Client: The target is an ArnR1-like winged helix-turn-helix domain-containing protein from Bacteriophage sp.: MNTIDRKFQIKLLKEMLKVYPHEYVNYPTSSTPISRELLSNLEDLVSRGFIEIRTHEGDEGRIDAIMTNITEEGRKFLATLSD

The starting antibody Fv, numbered sequentially along its heavy (H:) and light (L:) chains, is: VH: QVQLVQSGAEVKKPGSSVKVSCKASGGSFTLGLHGWVRQAPGQGLEWVGSVILLLNHTNYARKFQGRVTITADKSSNIAYMELTSLRFEDTAVYYCARLPDGEDDDDDDDDDDDDDVWGQGTTVTVSS VL: QSALTQPPSASGSPGQSVTISCTGTYNDTDDNNFVSWYQQHAGKVPKLMIFEDSHRPSGVPDRFSGSKSGNTASLTVSGLQAEDEADYYCSSLSGNRFPVVFGGGTKLTVL

The two are predicted to dock like this:
């Protein structure tokens, strides 16, 4: 079972908020790959309604970019963590 | 621990289709990269394709483009590989597998991202 | 056909070391290929022995080691034992996990 990391999720949501309302773009490389940890935490965020996710595909079905956008519910969640 | 259990052997005629299932038990199927690998009698391993359900992303080996469809059902923990327009050379054992993701930044807690998991294989025989 | 070239066979006596090579194109500035090695005994499913060029999964003995230099990856089996007799496949995948390529396989015989 893959571990859900709340601290990592909050970090991701904060990065997405910095560019809101624009999509946050992640470019996978060997140094920033699409790991099981990343996928499991993104899946949890999607299931909780905090983000929307899509991809840009390149040649041979490569994933060139992962785009995420924080939702109203994701922004409300982050607001509950503030002073 | 996750286990992958595949559907039983199939005998098919040329030009028909086969749909092989792969059920995950003891964990979630949908996390990570899931792939299909085949092995013809006396031959080596050959990648068929993969799916990442979260991203709605599939990738197929070029030789199977247009003939293969890989899907997964998160609610039932079952993945499927369908191969159409079957030919004699499609006779092989078809494996579903969870393959390594190419990163391990947390290797001291026995996380399953450094282990592979294979189904038992499904023999597909194409004969007239 | 596979882009990764392996010798079709290799052999060694018990206690010796054997190295199996896997040669292909790994040089890519944006899509580094990681090499994995799989062991397959006759009639069995494959088993991961090495991932990310040189890492061993839990439960794989440390007498199995992997390395990569330039376009060539190597699997070394030291302290060779009878149960090491199997087919060995290298594979590579890009940093974004596609496509997967397998070598043609090497039959390792323990003499």
């Amino acid at each position: 079972m893959n571990t859900i990391d709340r601290k990592f999720q909050i970090k991701l949501l904060k990065e997405m908020l910095k560019v809101y309302p624009h999509e946050y773009v992640n470019y996978p490389t060997s140094s920033t790959p699409i790991s099981r940890e990343l996928l499991s935490n993104l899946e949890d965020l999607v299931s909780r309604g905090f983000i929307e996710i899509r991809t840009h595909e390149g040649d041979e079905g490569r994933i060139d970019a992962i785009m995420t956008n924080i939702t109203e519910e994701g922004r409300k969640f982050l607001a509950t963590l503030s002073d | 621990q996750v286990q992958l259990v595949q559907s039983g052997a199939e005998v098919k005629k040329p030009g028909s289709s086969v749909k092989v299932s792969c059920k995950a038990s003891g964990g979630s199927f949908t996390l990570g990269l899931h792939g299909w690998v085949r092995q013809a009698p006396g031959q080596g391993l050959e990648w068929v394709g993969s799916v990442i359900l979260l991203l709605n992303h599939t990738n197929y080996a070029r030789k199977f483009q247009g003939r293969v469809t890989i899907t997964a059902d998160k609610s039932s923990n079952i993945a499927y590989m369908e191969l159409t327009s079957l030919r004699f050379e499609d006779t092989a054992v078809y494996y579903c597998a969870r393959l390594p993701d190419g990163e391990d930044d947390d290797d001291d807690d026995d996380d399953d991202d450094d282990d592979d998991v294979w189904g038992q294989g499904t023999t597909v025989t194409v004969s007239s | 056909q596979s882009a990764l070239t392996q010798p079709p066979s290799a052999s060694g006596s018990p206690g010796q070391s054997v190295t199996i090579s896997c040669t292909g194109t790994y040089n890519d500035t944006d899509d580094n290929n990681f090499v994995s090695w799989y062991q397959q005994h006759a009639g069995k499913v494959p088993k991961l022995m090495i991932f990310e060029d040189s890492h061993r999964p839990s439960g794989v003995p440390d007498r199995f080691s992997g390395s990569k230099s330039g376009n060539t990856a190597s699997l070394t089996v030291s302290g060779l034992q009878a149960e090491d007799e199997a087919d060995y496949y290298c594979s590579s995948l890009s940093g974004n996990r596609f496509p997967v390529v397998f070598g043609g396989g090497t039959k390792l015989t323990v003499l």

Consultant: Every structure and outcome here reflects a computed view of the interface, not a laboratory measurement.

Client: True or false: L:N96L with L:R97T weakens binding to the target.

Consultant: False; predicted binding strengthens, and this design becomes the parent sequence. The binder shifts, and L:96 leaves target P28 and R62 to lie against R36 and form a backbone hydrogen bond with I34. L:T97 keeps arginine's contact with target I34 and adds I63. These gains may outweigh a lost salt bridge to target E60, though neither substitution can be credited alone.

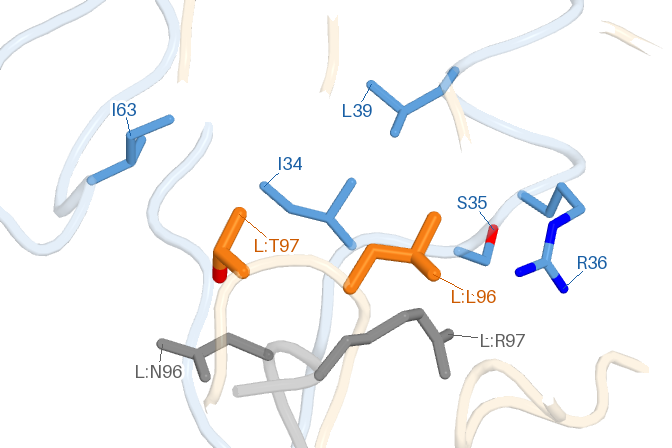
L:N96L and L:R97T near target I34, R36 and I63, with old side chains gray, new ones orange and target residues blue. Here and below, any dashes link polar atoms that lie close in one sampled model; the text counts only contacts that most of the models share.

Client: How does H:D114F with L:S94N look for binding?

Consultant: Poor; modelled binding deteriorates. H:F114 reaches target R36, where aspartate had no stable partner, but L:94 loses target S30. The binder also moves, breaking H:D101's hydrogen bond to the target R36 backbone, which may contribute.

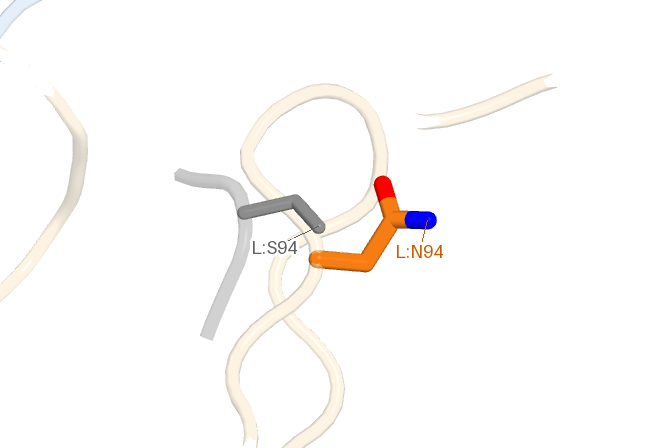
L:S94N, with no target residue near enough to show.

Client: Would swapping the parent sequence for the design with H:D113N, H:D114F and L:N32Y improve our hit?

Consultant: No, a large predicted setback. In the parent, H:D113 grazes target M1 and L:N32 rests against target S31. This design cannot be placed reliably on the target, so no new contacts explain the loss.

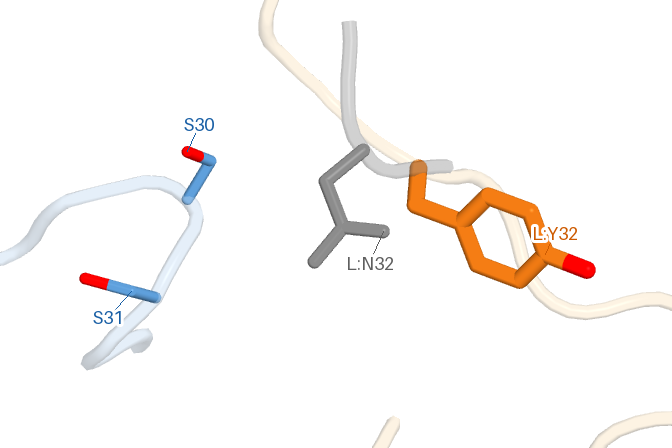
L:N32Y beside target S30 and S31.

Client: After H:D104S and H:D114F, does the antibody bind more or less avidly?

Consultant: Apparently neither; predicted binding is about level, so the parent stays. Neither aspartate had a stable target contact. Now H:S104 hydrogen-bonds to target E37, and H:F114 brushes target M1 and R36. Salt bridges form to target R36 while one to E43 disappears, so gains and losses may cancel.

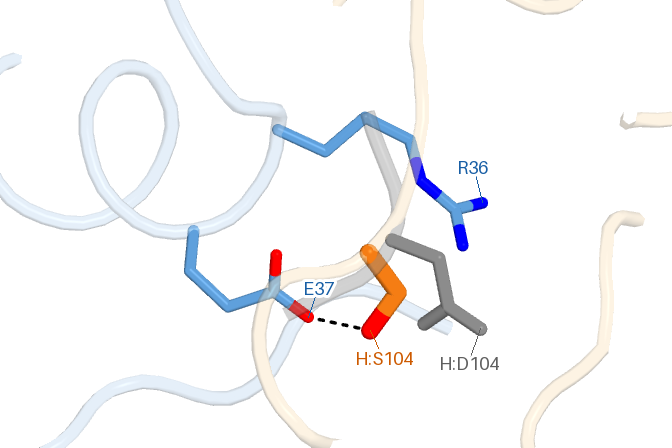
H:D104S near target R36 and E37.

Client: Were the binder to carry H:I52F and H:D114F, how would it fare?

Consultant: Likely far worse than the parent. H:I52 sits against target L39, and a bulkier ring might fit poorly there, but the predicted placement is too uncertain to tell.

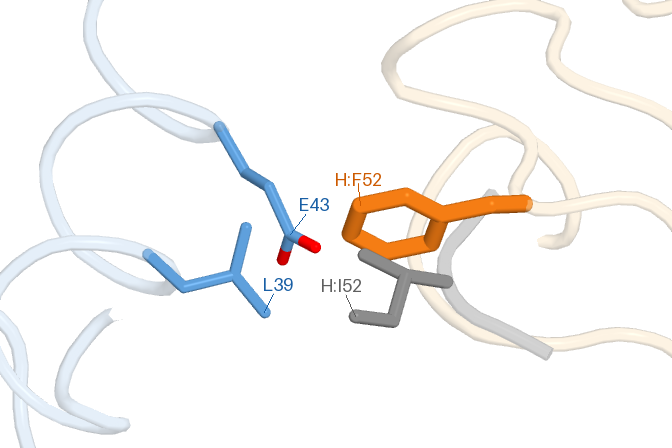
H:I52F near target L39 and E43.

Client: True or false: H:D104S with L:N32Y makes a weaker binder.

Consultant: True, it is predicted to be much weaker, with no dependable structure to inspect. Since H:D104S was tolerated earlier in another pairing, suspicion falls on the large tyrosine replacing asparagine beside target S31.

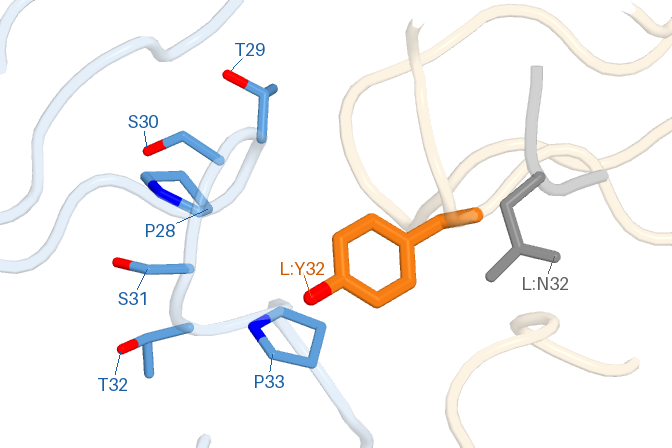
L:N32Y alongside target P28 through P33.

Client: How do H:E103Y, H:D114F and L:N32Y look together?

Consultant: Very poor; computed binding falls sharply. The parent's H:E103 lies against target P33 and S35, but the new contacts cannot be established. L:N32Y again accompanies a steep loss, without being isolated as its cause.

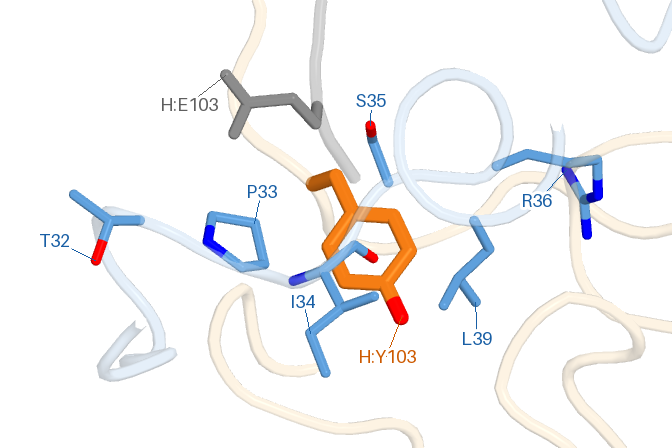
H:E103Y near target P33, S35 and R36.

Client: Would adopting H:L54N and L:L96Y improve our hit?

Consultant: No, a major setback is predicted. H:L54 nestles among target L39, L42, E43 and I53, a mostly hydrophobic patch that probably suits polar asparagine badly. Tyrosine might also disturb L:96's backbone bond to target I34. With no trustworthy placement, both remain inferences.

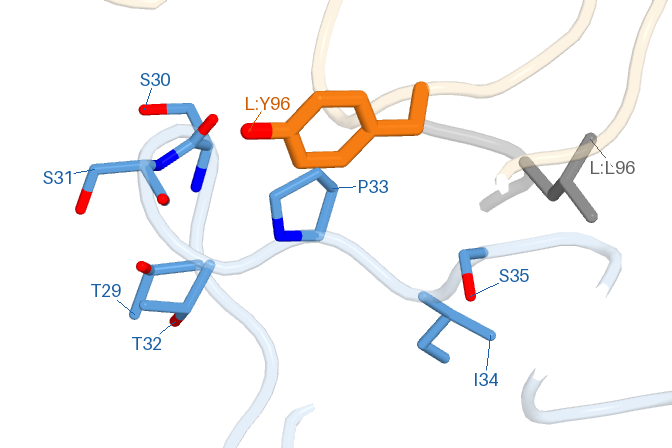
L:L96Y alongside target T29 through S35.

Client: After H:D101V, H:D114F and L:P99S, is binding more or less avid?

Consultant: More avid, by prediction, and all three enter the parent sequence. H:D101 touched target S35 and hydrogen-bonded to the R36 backbone; valine instead meets target R36 and L39, plausibly a better match for that leucine. As the binder shifts, H:G102 takes up a backbone bond to target R36, while L:L96 loses its bond to target I34. H:F114 only skims target R36 and L:S99 has no stable partner, but their contributions cannot be separated from valine's.

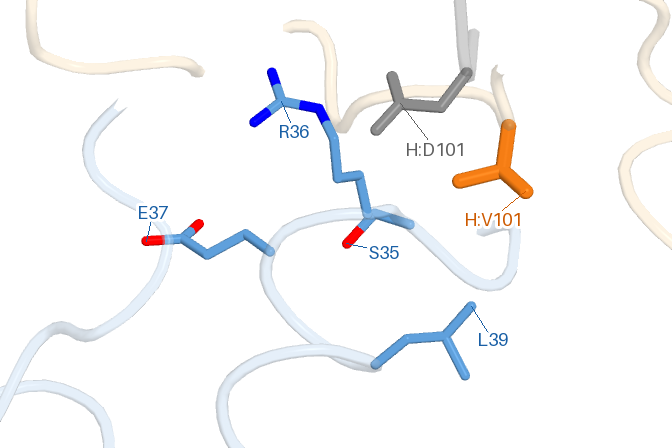
H:D101V near target S35, R36, E37 and L39.

Client: Were it to carry H:H57W and L:F98I, how would it compare with the parent?

Consultant: It is expected to fare far worse. Tryptophan stays against target G61 and I63 but lacks histidine's hydrogen bond to E57. L:I98 keeps target I34 but loses phenylalanine's reach to I63. Either loss could matter.

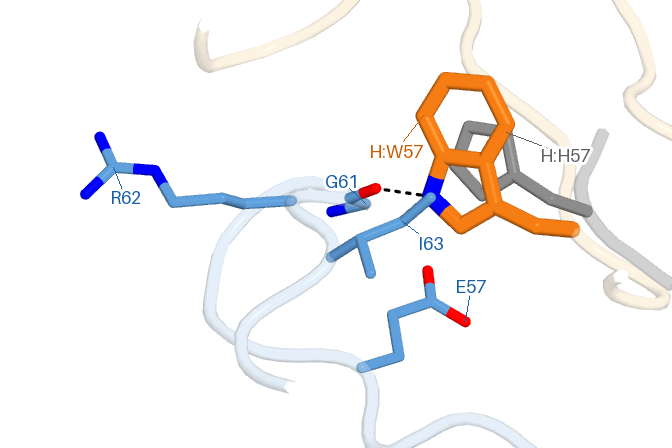
H:H57W near target E57, G61 and I63.

Client: True or false: H:T58R, H:E103Y and H:D104S together weaken binding.

Consultant: False; modelled binding strengthens, giving a new parent sequence. H:E103 had a salt bridge to target R36 but sat near the like-charged E37. Tyrosine lies against target P33 and bonds to R36 backbone to backbone. H:104 goes from grazing target S35 to hydrogen-bonding with E37. Shedding negative charge here may help, although other loop aspartates now approach target E37. H:58 has no lasting target contact before or after.

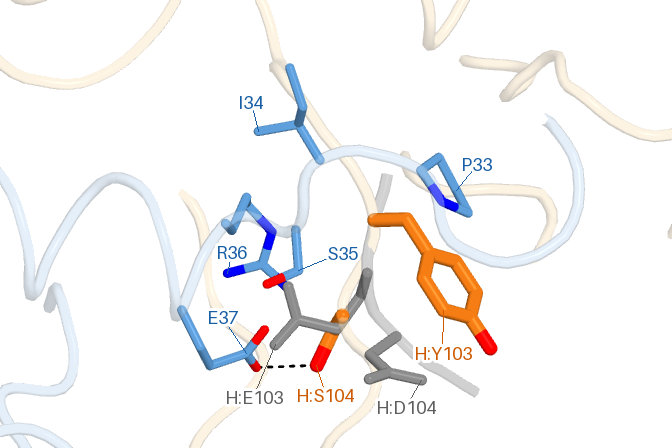
H:E103Y and H:D104S near target P33, R36 and E37.

Client: How do H:L55I, H:V101W and L:E52Y look for binding?

Consultant: Poor; predicted binding deteriorates greatly. H:I55 retains target T55 but loses L39 and I53, suggesting that leucine's shape matters. L:Y52 trades a salt bridge with target R36 for a hydrogen bond and packing. H:W101 keeps target L39 and adds R36, though its own effect is unclear.

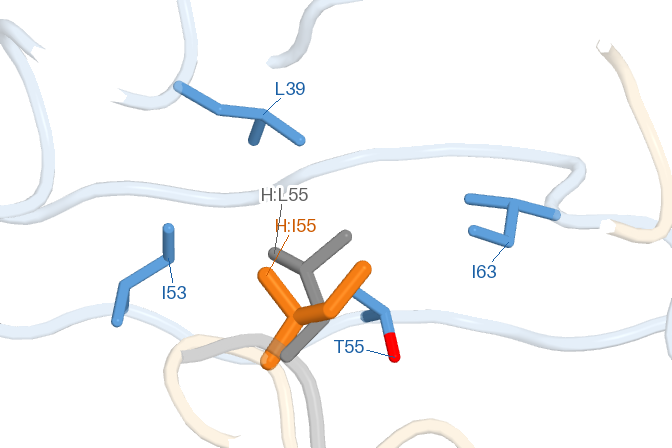
H:L55I near target L39, I53 and T55.

Client: Would swapping the parent for the design with L:N33K and L:S94N improve our hit?

Consultant: Yes, a predicted improvement, and both are carried forward. Neither position holds a stable target contact before or after, and hydrogen bonds to target G61 and E37 disappear elsewhere. The contacts do not explain this gain.

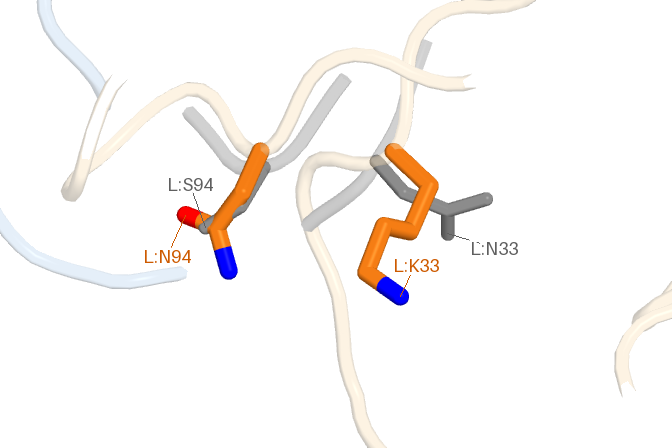
L:N33K and L:S94N, with no target residue near enough to show.

Client: After H:I52F, H:D113N and L:N32Y, does it bind more or less avidly?

Consultant: Less avidly, the prediction suggests. H:F52 reaches target L39, which isoleucine no longer contacts, and H:113 turns a glancing contact with target M1 into a backbone hydrogen bond. L:32 stays against target S30. Elsewhere H:H57 loses its hydrogen bond to target E57 while regaining one to G61, possibly an unfavorable exchange.

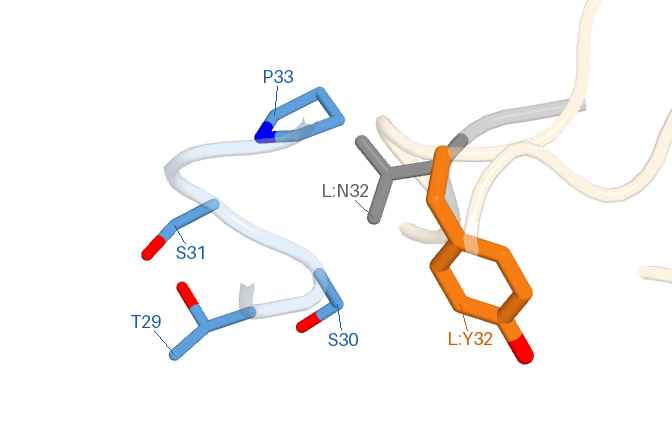
L:N32Y near target T29, S30, S31 and P33.

Client: Were the binder to carry L:N32Y and L:F98L, how would it fare?

Consultant: Likely worse than the parent, as modelled. Tyrosine keeps asparagine's contact with target S30, while L:L98 holds target I34 and I63 but loses L39. The smaller side chain may cover this hydrophobic patch less well, though the tyrosine could share the blame.

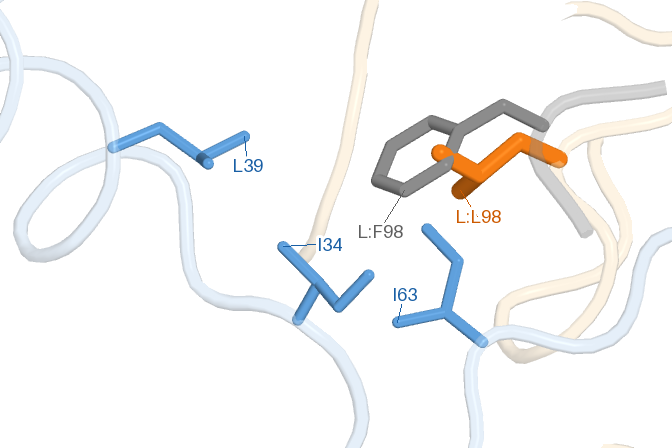
L:F98L near target I34, L39 and I63.

Client: Which design is best overall?

Consultant: The one carrying H:T58R, H:D101V, H:E103Y, H:D104S, H:D114F, L:N33K, L:S94N, L:N96L, L:R97T and L:P99S. It has a confidently modelled interface and is predicted to bind far better than the start.

Its sequence is: VH: QVQLVQSGAEVKKPGSSVKVSCKASGGSFTLGLHGWVRQAPGQGLEWVGSVILLLNHRNYARKFQGRVTITADKSSNIAYMELTSLRFEDTAVYYCARLPVGYSDDDDDDDDDFDDVWGQGTTVTVSS VL: QSALTQPPSASGSPGQSVTISCTGTYNDTDDNKFVSWYQQHAGKVPKLMIFEDSHRPSGVPDRFSGSKSGNTASLTVSGLQAEDEADYYCSSLNGLTFSVVFGGGTKLTVL

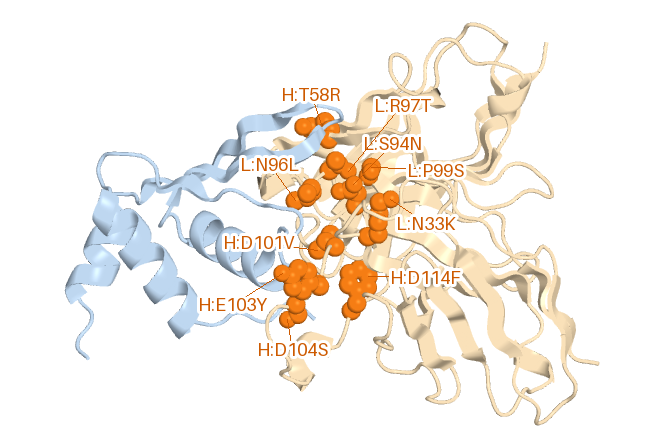
The final complex, with the target pale blue, the binder pale orange and side chains that differ from the start as orange spheres.

Client: What does this target want from a binder?

Consultant: The predictions favor well-fitted hydrophobic side chains around target L39. Leucines at H:54 and H:55 cover it along with target I53, valine at H:101 spans target R36 and L39, and phenylalanine at L:98 reaches target I34, L39 and I63. Alongside, L:L96 and L:T97 end up against target R62 and nearby residues, and H:Y103 covers target P33.

They also favor specific polar partners: histidine at H:57 for target E57, glutamate at L:52 for target R36, and backbone hydrogen bonding from the third heavy-chain binding loop to that same arginine. Neutral residues at H:103 and H:104 appear to suit the neighborhood of target E37.

They argue against tyrosine at L:32, since every design carrying it fares worse, and against phenylalanine at H:52, smaller side chains at L:98, asparagine at H:54, isoleucine at H:55 and tryptophan at H:57. All these substitutions come in combinations, so each single-position preference is an inference.